The site considered here, on a NERD domain-containing protein from Actinomycetes, poses a problem of mixed chemistry. One helix exposes aliphatic side chains among charged and polar ones, and a neighbouring strand and loops extend the nonpolar surface. A binder has to cover the greasy parts while leaving the polar groups either a partner or access to water.

Target sequence: MTEGVAPLVALIGFKRSKWAWMGGHRVLTVRDGRVRVLGRKGVDLDVPVREMTARLTRARAIEVRAPEQSAIIFGVLELGNLHTELRQILVAESEGAELIGPAPTGFLGVYSPKAVTGQAQVGRAITEALHARGVGQG

The starting design is a helical minibinder of 64 residues: DRLRRELERYKRQFEENAELLERFEQTIPRDSPKYAFLMQLLVELLQEAAQKIRELEAEIEREA

This is the structural model for those sequences.
């Protein structure tokens, strides 16, 4: 359960398995004890935090497991090609939330409100934020 | 009627995002990376809605 921590919102890449093609960008949220992965066409994942584990792999991806499903998620470093529906979800979900995602400018190496750089650092920040909200260590 | 319903949808979206932008300007520190990120997204959303509204208004006028 959340213990007074803010909701989480993160811009992510999403795959159903290690071997799948990247399905494009999604918005990861943790709110009201549930982890959701929100896409243009609907919800790709909706699991209680206590039923989920997340682990940062050597490939700098986040392996996520739940009772009936698993997925691979990735940090996103740039905003390019973000569909309007996902932008709308990001702004709507971000009020009062901890936000992890790319910065709008590139030269300073700061691409996130949490001052994360590189895909590994963004992946670590997302993984740590999930664990802080009750997602298991895998 | 389809065009007018779609126009009203974009107008509502524009108004909602404008209100959200005002709230974020009042609540998020301007030197926060969160501010720059969300303001960029909101400005883009408002610009896209405004363009769509103009296009729909022109299309409705052509069919009048």
């Amino acid at each position: 359960m959340t213990e007074g921590v803010a909701p989480l919102v993160a811009l992510i890449g999403f795959k159903r398995s290690k071997w799948a093609w990247m399905g494009g960008h999604r918005v990861l949220t943790v709110r009201d004890g549930r982890v959701r992965v929100l896409g243009r066409k609907g919800v790709d994942l909706d699991v209680p935090v206590r039923e989920m584990t997340a682990r940062l792999t050597r490939a700098r991806a986040i392996e996520v497991r739940a009772p009936e499903q698993s997925a691979i998620i990735f940090g996103v470093l740039e905003l390019g090609n973000l569909h309007t529906e996902l932008r709308q979800i990001l702004v709507a979900e971000s009020e009062g939330a901890e936000l992890i995602g790319p910065a709008p400018t590139g030269f300073l190496g700061v691409y996130s409100p949490k001052a994360v750089t590189g895909q590994a650092q963004v992946g670590r920040a997302i993984t740590e934020a999930l664990h802080a909200r009750g997602v298991g260590q895998g | 009627d389809r065009l007018r319903r779609e126009l009203e949808r974009y107008k509502r979206q524009f108004e909602e995002n404008a209100e959200l932008l005002e709230r974020f300007e009042q609540t998020i520190p301007r030197d926060s990376p969160k501010y720059a990120f969300l303001m960029q997204l909101l400005v883009e959303l408002l610009q896209e809605a405004a363009q769509k509204i103009r296009e729909l208004e022109a299309e409705i006028e052509r069919e009048a």

All structures and outcomes here are computed rather than measured, so the effects on binding, however reasonable they seem, remain predictions.

At the start, the binder's second helix lays Leu38, Leu41, Leu42 and Leu45 around target Val91, and its Glu44 and Glu48 form salt bridges with target Arg87. The first helix runs past target Gln88, Val91 and Glu95. Each round makes one mutation in the current lead, the best binder so far, and is judged against it.

## Round 1: Arg23Phe

Arg23Phe comes out far behind the starting design in the prediction. Arg23, on the binder's first helix, forms a salt bridge with target Glu95, whereas the phenylalanine variant cannot be placed reliably on the target. A phenyl ring offers a carboxylate neither a countercharge nor a good hydrogen bond donor, which probably accounts for the loss.

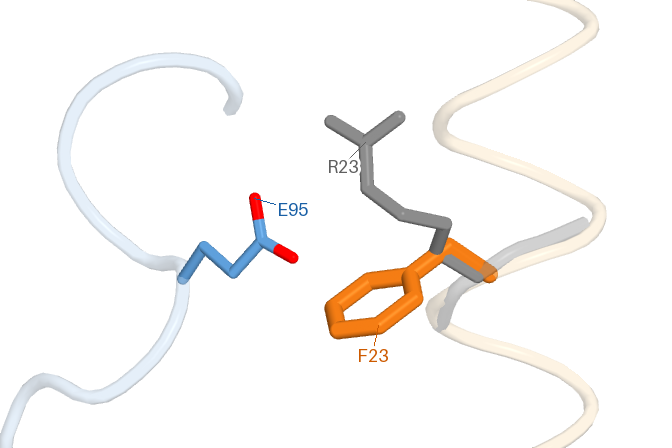
Arg23Phe overlaid on the earlier design's pose, with the old side chain in gray, the new one in orange and target Glu95 in blue. Throughout, dashed lines are the polar contacts of just the one model drawn; the discussion ignores those that don't recur across predictions.

## Round 2: Leu20Met

With Leu20Met, predicted binding is weaker. Both side chains reach from the first helix to target Val91, and in the variant the binder's Lys34 and Phe37 also meet target Phe107. The contacts therefore do not explain the result, though branched leucine may fit this spot with less loss of freedom than flexible methionine.

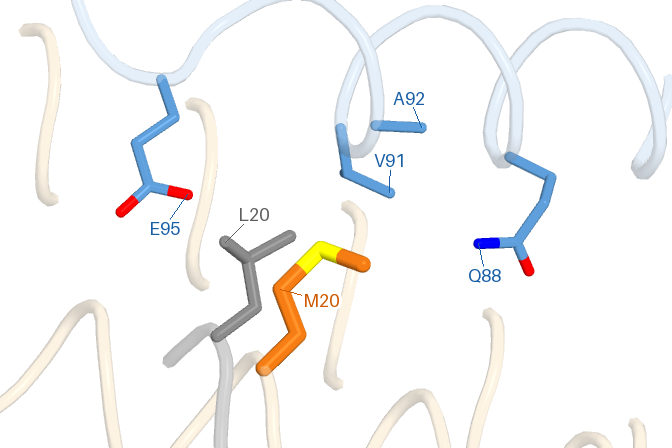
Leu20Met beside target Gln88, Val91, Ala92 and Glu95.

## Round 3: Phe24Val

Phe24Val falls behind in the prediction. The ring of Phe24, on the first helix, rests against target Glu95, while valine makes no lasting contact and is presumably too short to span the gap. New contacts elsewhere, from binder Phe37 to target Gly101 and from binder Gln40 and Leu41 to target Leu79, do not compensate.

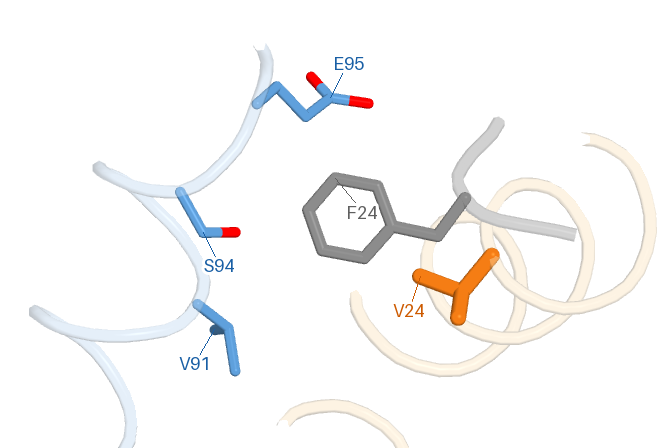
Phe24Val with target Val91, Ser94 and Glu95.

## Round 4: Leu38Met

Leu38Met weakens predicted binding. Leu38, on the second helix, sits among target Val91, Ser94 and Leu99, where the target's helix meets its strand. With methionine, the binding mode becomes uncertain. Since both residues are nonpolar and similar in size, the shape of leucine seems to matter here.

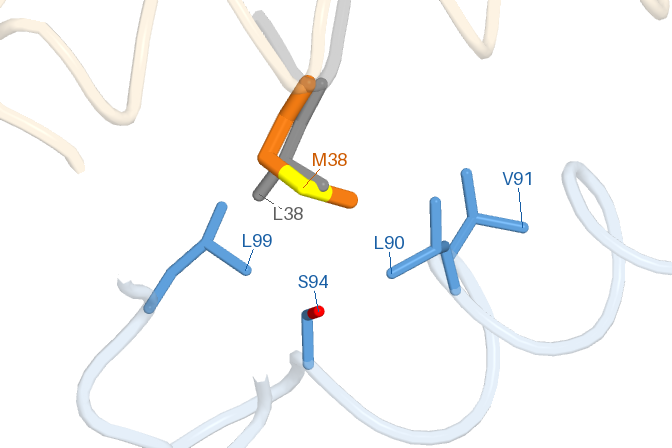
Leu38Met among target Leu90, Val91, Ser94 and Leu99.

## Round 5: Phe37Met

Phe37Met comes out ahead in the prediction and becomes the current lead. Phenylalanine at this second-helix position touches target Leu79, Leu99 and Pro102. Methionine keeps the leucines and exchanges Pro102 for Gly101, while binder Gln40 now reaches target Leu79. A slender, flexible chain may follow this surface of strand and loops better than a rigid ring does.

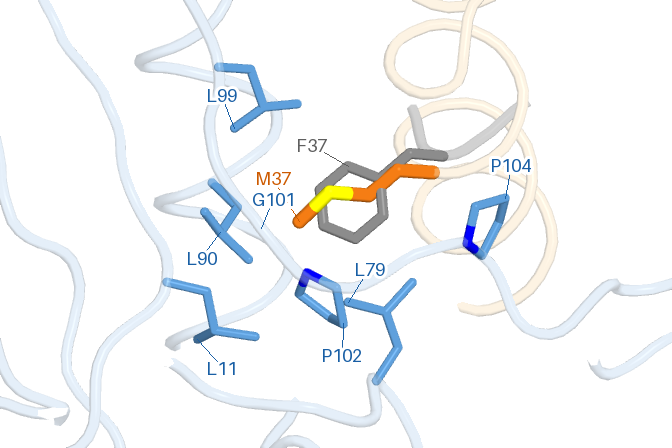
Phe37Met facing target residues that include Leu79, Leu99, Gly101 and Pro102.

## Round 6: Leu45Tyr

After Leu45Tyr, predicted binding is much weaker. Leu45, on the second helix, lies against target Arg87, Gln88 and Val91, and the tyrosine variant finds no convincing position on the target. Long polar side chains have methylene groups on which a leucine can rest, but the space between them is probably too tight for a phenol ring.

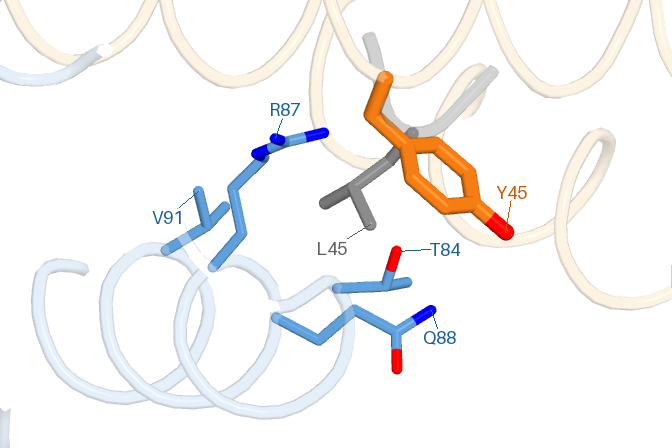
Leu45Tyr with target Thr84, Arg87, Gln88 and Val91.

## Round 7: Val43Pro

Val43Pro lands far behind the current lead in the prediction. Val43 has no persistent contact with the target, yet proline leaves the whole complex poorly defined. The likely cause lies in the binder's backbone: proline lacks the amide hydrogen that a helix needs, and could kink the second helix amid its interface residues.

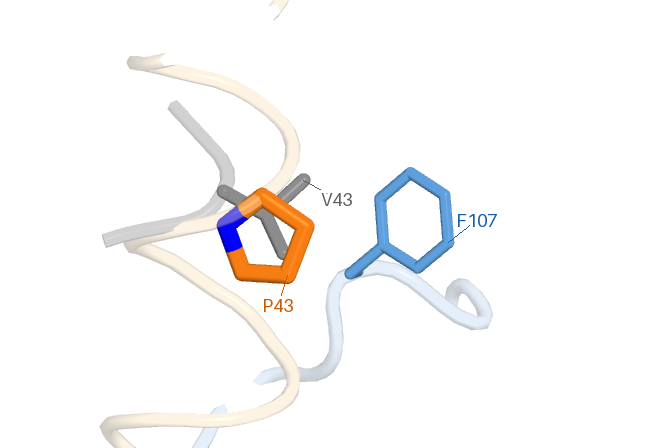
Val43Pro superimposed on the earlier design's pose, with target Phe107.

## Round 8: Leu42Arg

Leu42Arg makes predicted binding far weaker. Leu42 belongs to the group of second-helix leucines around target Val91, and with arginine no dependable arrangement of the chains emerges. A charged group pressed against valine would give up water without gaining a partner, a plausible reason for so large a setback.

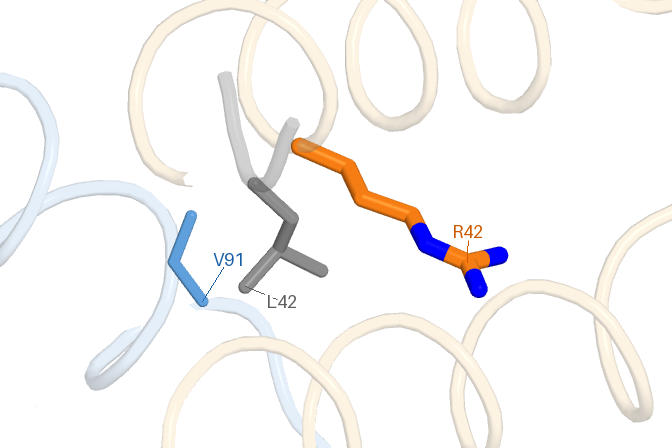
Leu42Arg next to target Val91.

## Round 9: Ala36Pro

The Ala36Pro variant comes out behind in the prediction. Alanine and proline both touch target Pro104, so the contacts offer no explanation. Proline may strain the early part of the binder's second helix, although it is generally less disruptive there than in the middle of a helix.

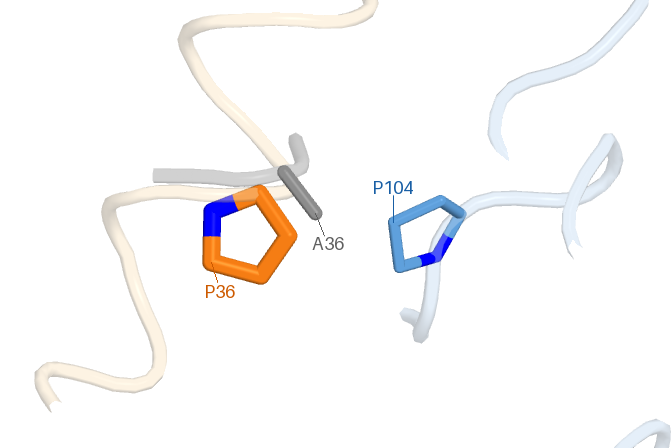
Ala36Pro beside target Pro104.

## Round 10: Val43Ala

Val43Ala leaves predicted binding essentially unchanged and is not carried forward. Neither residue holds a contact with the target, and a new hydrogen bond from binder Lys34 to the backbone of target Ser94 brings no clear advantage. The valine side chain appears dispensable, which supports the view that proline at this position harms the helix itself.

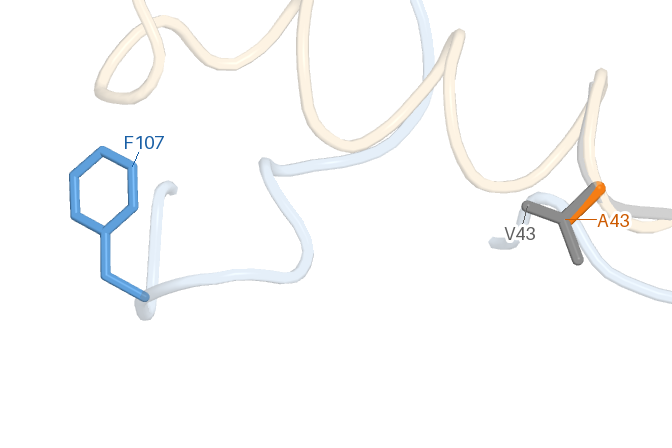
Val43Ala shown with target Phe107.

## Round 11: Asn17Glu

With Asn17Glu, the design drops far behind in the prediction. Asn17, on the first helix, forms a hydrogen bond with target Gln88, while the placement of the glutamate variant is unresolved. Glutamate is longer, carries a charge and cannot donate a hydrogen bond from its side chain, and any of these differences could spoil the pairing of amides.

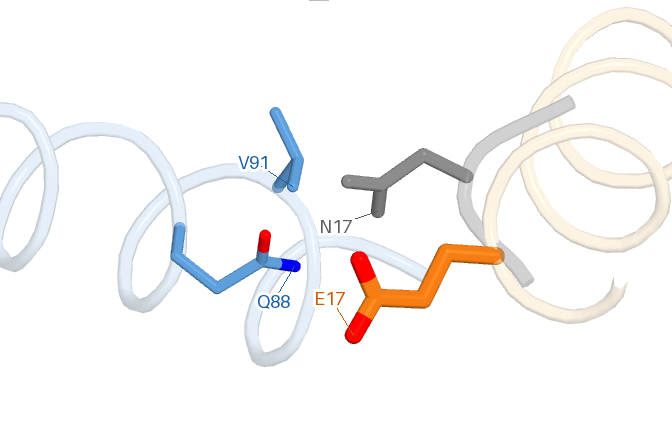
Asn17Glu overlaid on the earlier design's pose, near target Gln88 and Val91.

## Round 12: Lys34Val

Lys34Val gives much weaker predicted binding. Early in the second helix, Lys34 donates a hydrogen bond to the backbone of target Ala97 and leans on target Leu99. The valine variant has no trustworthy bound structure. Its short side chain cannot make that bond, and its branching close to the backbone may also suit the helix poorly.

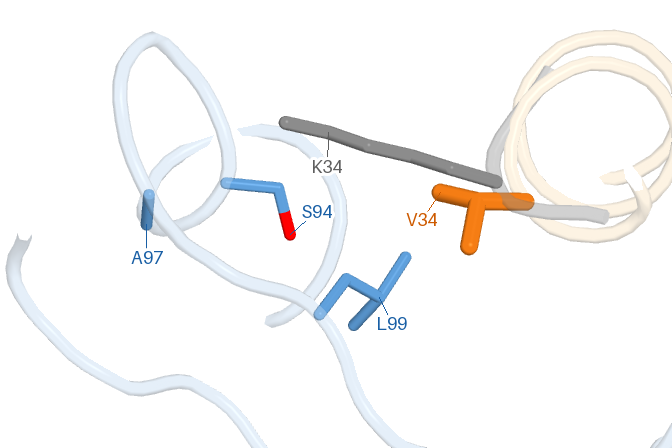
Lys34Val superimposed on the earlier design's pose, with target Ser94, Ala97 and Leu99.

## Round 13: Ile28Leu

With Ile28Leu, predicted binding is stronger, and the mutation joins Phe37Met in the current lead. Position 28 lies in the loop between the binder's helices, where neither isomer steadily touches the target. The gains appear at target Ser94: binder Phe24 and Lys34 now rest against it, and Lys34 bonds to its backbone. Leucine may let the loop seat these neighbours better. The hydrogen bond alone is an unlikely explanation, since it also appears with Val43Ala.

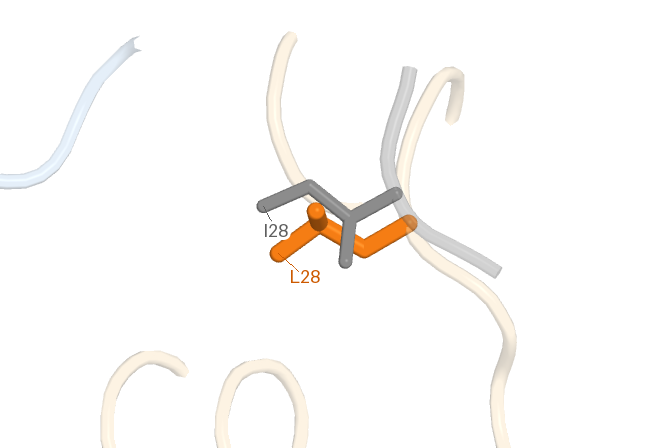
Ile28Leu, with no target residue near enough to be drawn.

## Round 14: Asn17Met

Asn17Met comes out behind the current lead in the prediction. The hydrogen bond to target Gln88 disappears and methionine finds no stable contact in its place, although binder Gln40 gains one with target Pro104. Together with the glutamate result, this suggests that position 17 is best served by a short, neutral, polar group.

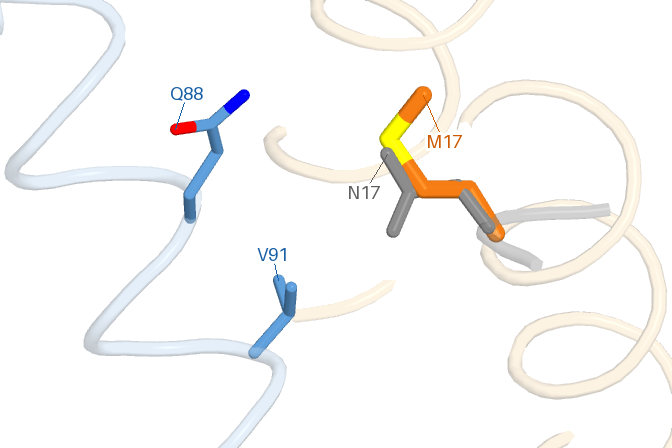
Asn17Met near target Gln88 and Val91.

## Round 15: Phe24Met

For Phe24Met, predicted binding is far weaker. In the current lead the ring lies against target Ser94 and Glu95, and methionine keeps hold of neither. Valine also loses contact here, so nonpolar character alone seems insufficient, even with greater reach. The broad, rigid face of a ring probably matters.

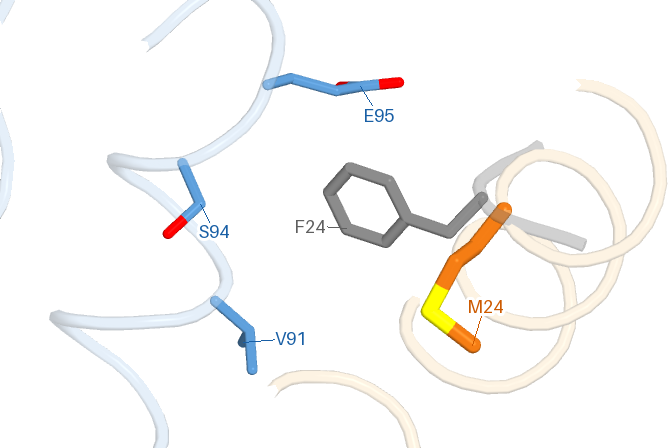
Phe24Met opposite target Val91, Ser94 and Glu95.

## Round 16: Phe24Tyr

Phe24Tyr moves ahead in the prediction and is added to the current lead. Tyrosine preserves the ring's contacts with target Ser94 and Glu95 and adds hydrogen bonding to the backbone of target Val91 and Glu95. The residues differ only by a hydroxyl, so the gain plausibly comes from placing a polar group on a ring that is already well seated.

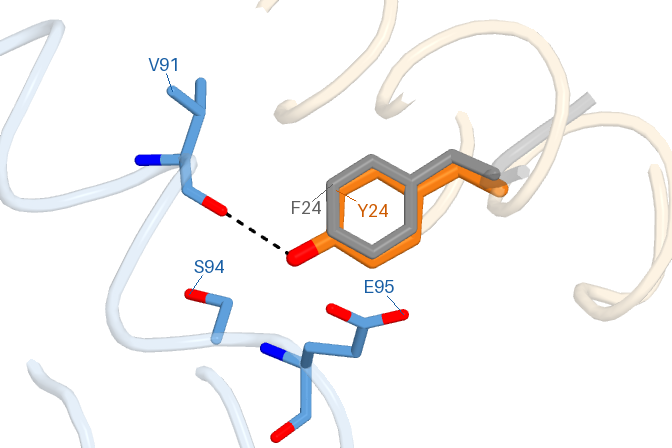
Phe24Tyr alongside target Val91, Ser94 and Glu95.

## Round 17: Arg23Ile

Arg23Ile leaves predicted binding much weaker. The salt bridge to target Glu95 is lost, and isoleucine only grazes that residue. An aromatic and an aliphatic replacement have now both fared badly, which points to the charge and reach of arginine as the useful properties.

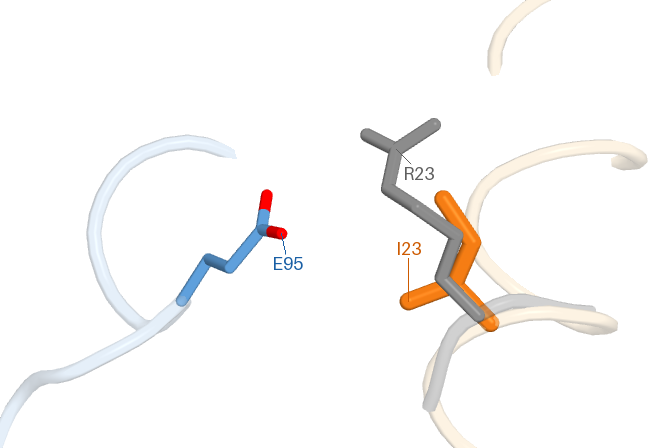
Arg23Ile beside target Glu95.

## Round 18: Met37Phe

Met37Phe, which restores the starting residue, comes out far behind in the prediction. Methionine lies against target Leu79, Leu99 and Gly101, whereas the phenylalanine variant cannot be positioned with any assurance. The starting design does accommodate this ring, so the mutations since adopted at positions 24 and 28 may have made the binder less tolerant of it.

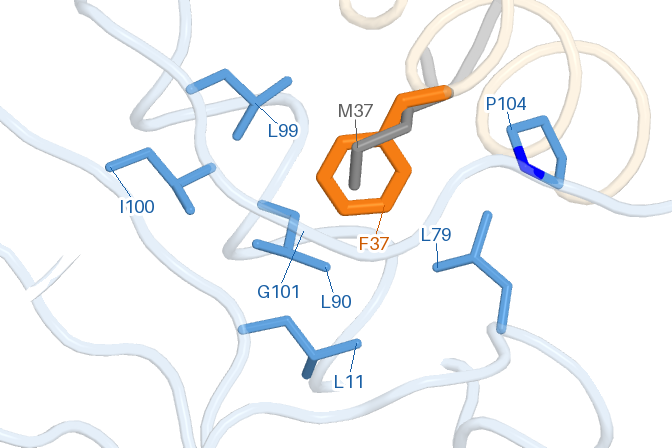
Met37Phe among target residues that include Leu79, Leu90, Leu99 and Gly101.

## The final design

The best design overall is the lead from round 16, Phe24Tyr/Ile28Leu/Phe37Met, whose predicted binding is far stronger than that of the start and whose interface is modelled with confidence.

Final sequence: DRLRRELERYKRQFEENAELLERYEQTLPRDSPKYAMLMQLLVELLQEAAQKIRELEAEIEREA

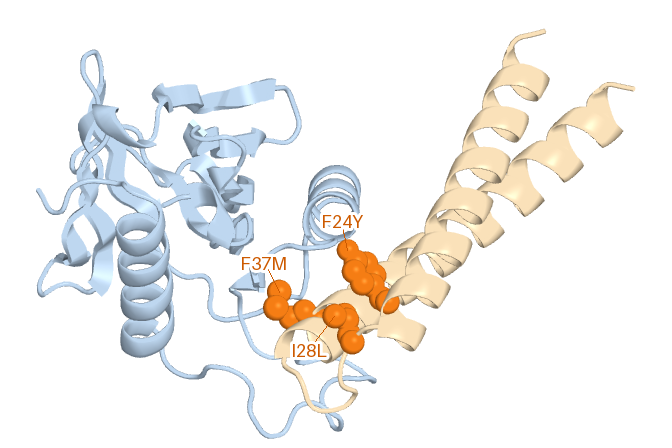
The final complex, with the target in pale blue, the binder in pale orange and the side chains that differ from the start as orange spheres.

## What this target wants from a binder

The predictions favor a nonpolar centre around target Val91, supplied by leucines at binder positions 20, 38, 41, 42 and 45. Leucine is preferred to methionine at 20 and 38, to tyrosine at 45 and to arginine at 42. Beside this centre, the preferred shape depends on the local surface. Position 37 favors flexible methionine over a ring against target Leu79, Leu99 and Gly101. Position 24 favors a ring against target Ser94 and Glu95, best of all tyrosine, which can also bond to the target's backbone.

Around the edge, the predictions favor matched polar partners: binder Arg23 for target Glu95, binder Asn17 for target Gln88, and binder Lys34 for the backbone of target Ser94 and Ala97. Binder Glu44 and Glu48 pair with target Arg87 in the model, although they, like binder Leu41, are untested by mutation. Away from direct contact, leucine is preferred to isoleucine at loop position 28, and position 43 accepts valine or alanine.

On this computed evidence, the changes to avoid are nonpolar replacements for the polar partners, charge or extra bulk among the central leucines, loss of the ring at position 24, and proline within the binder's second helix.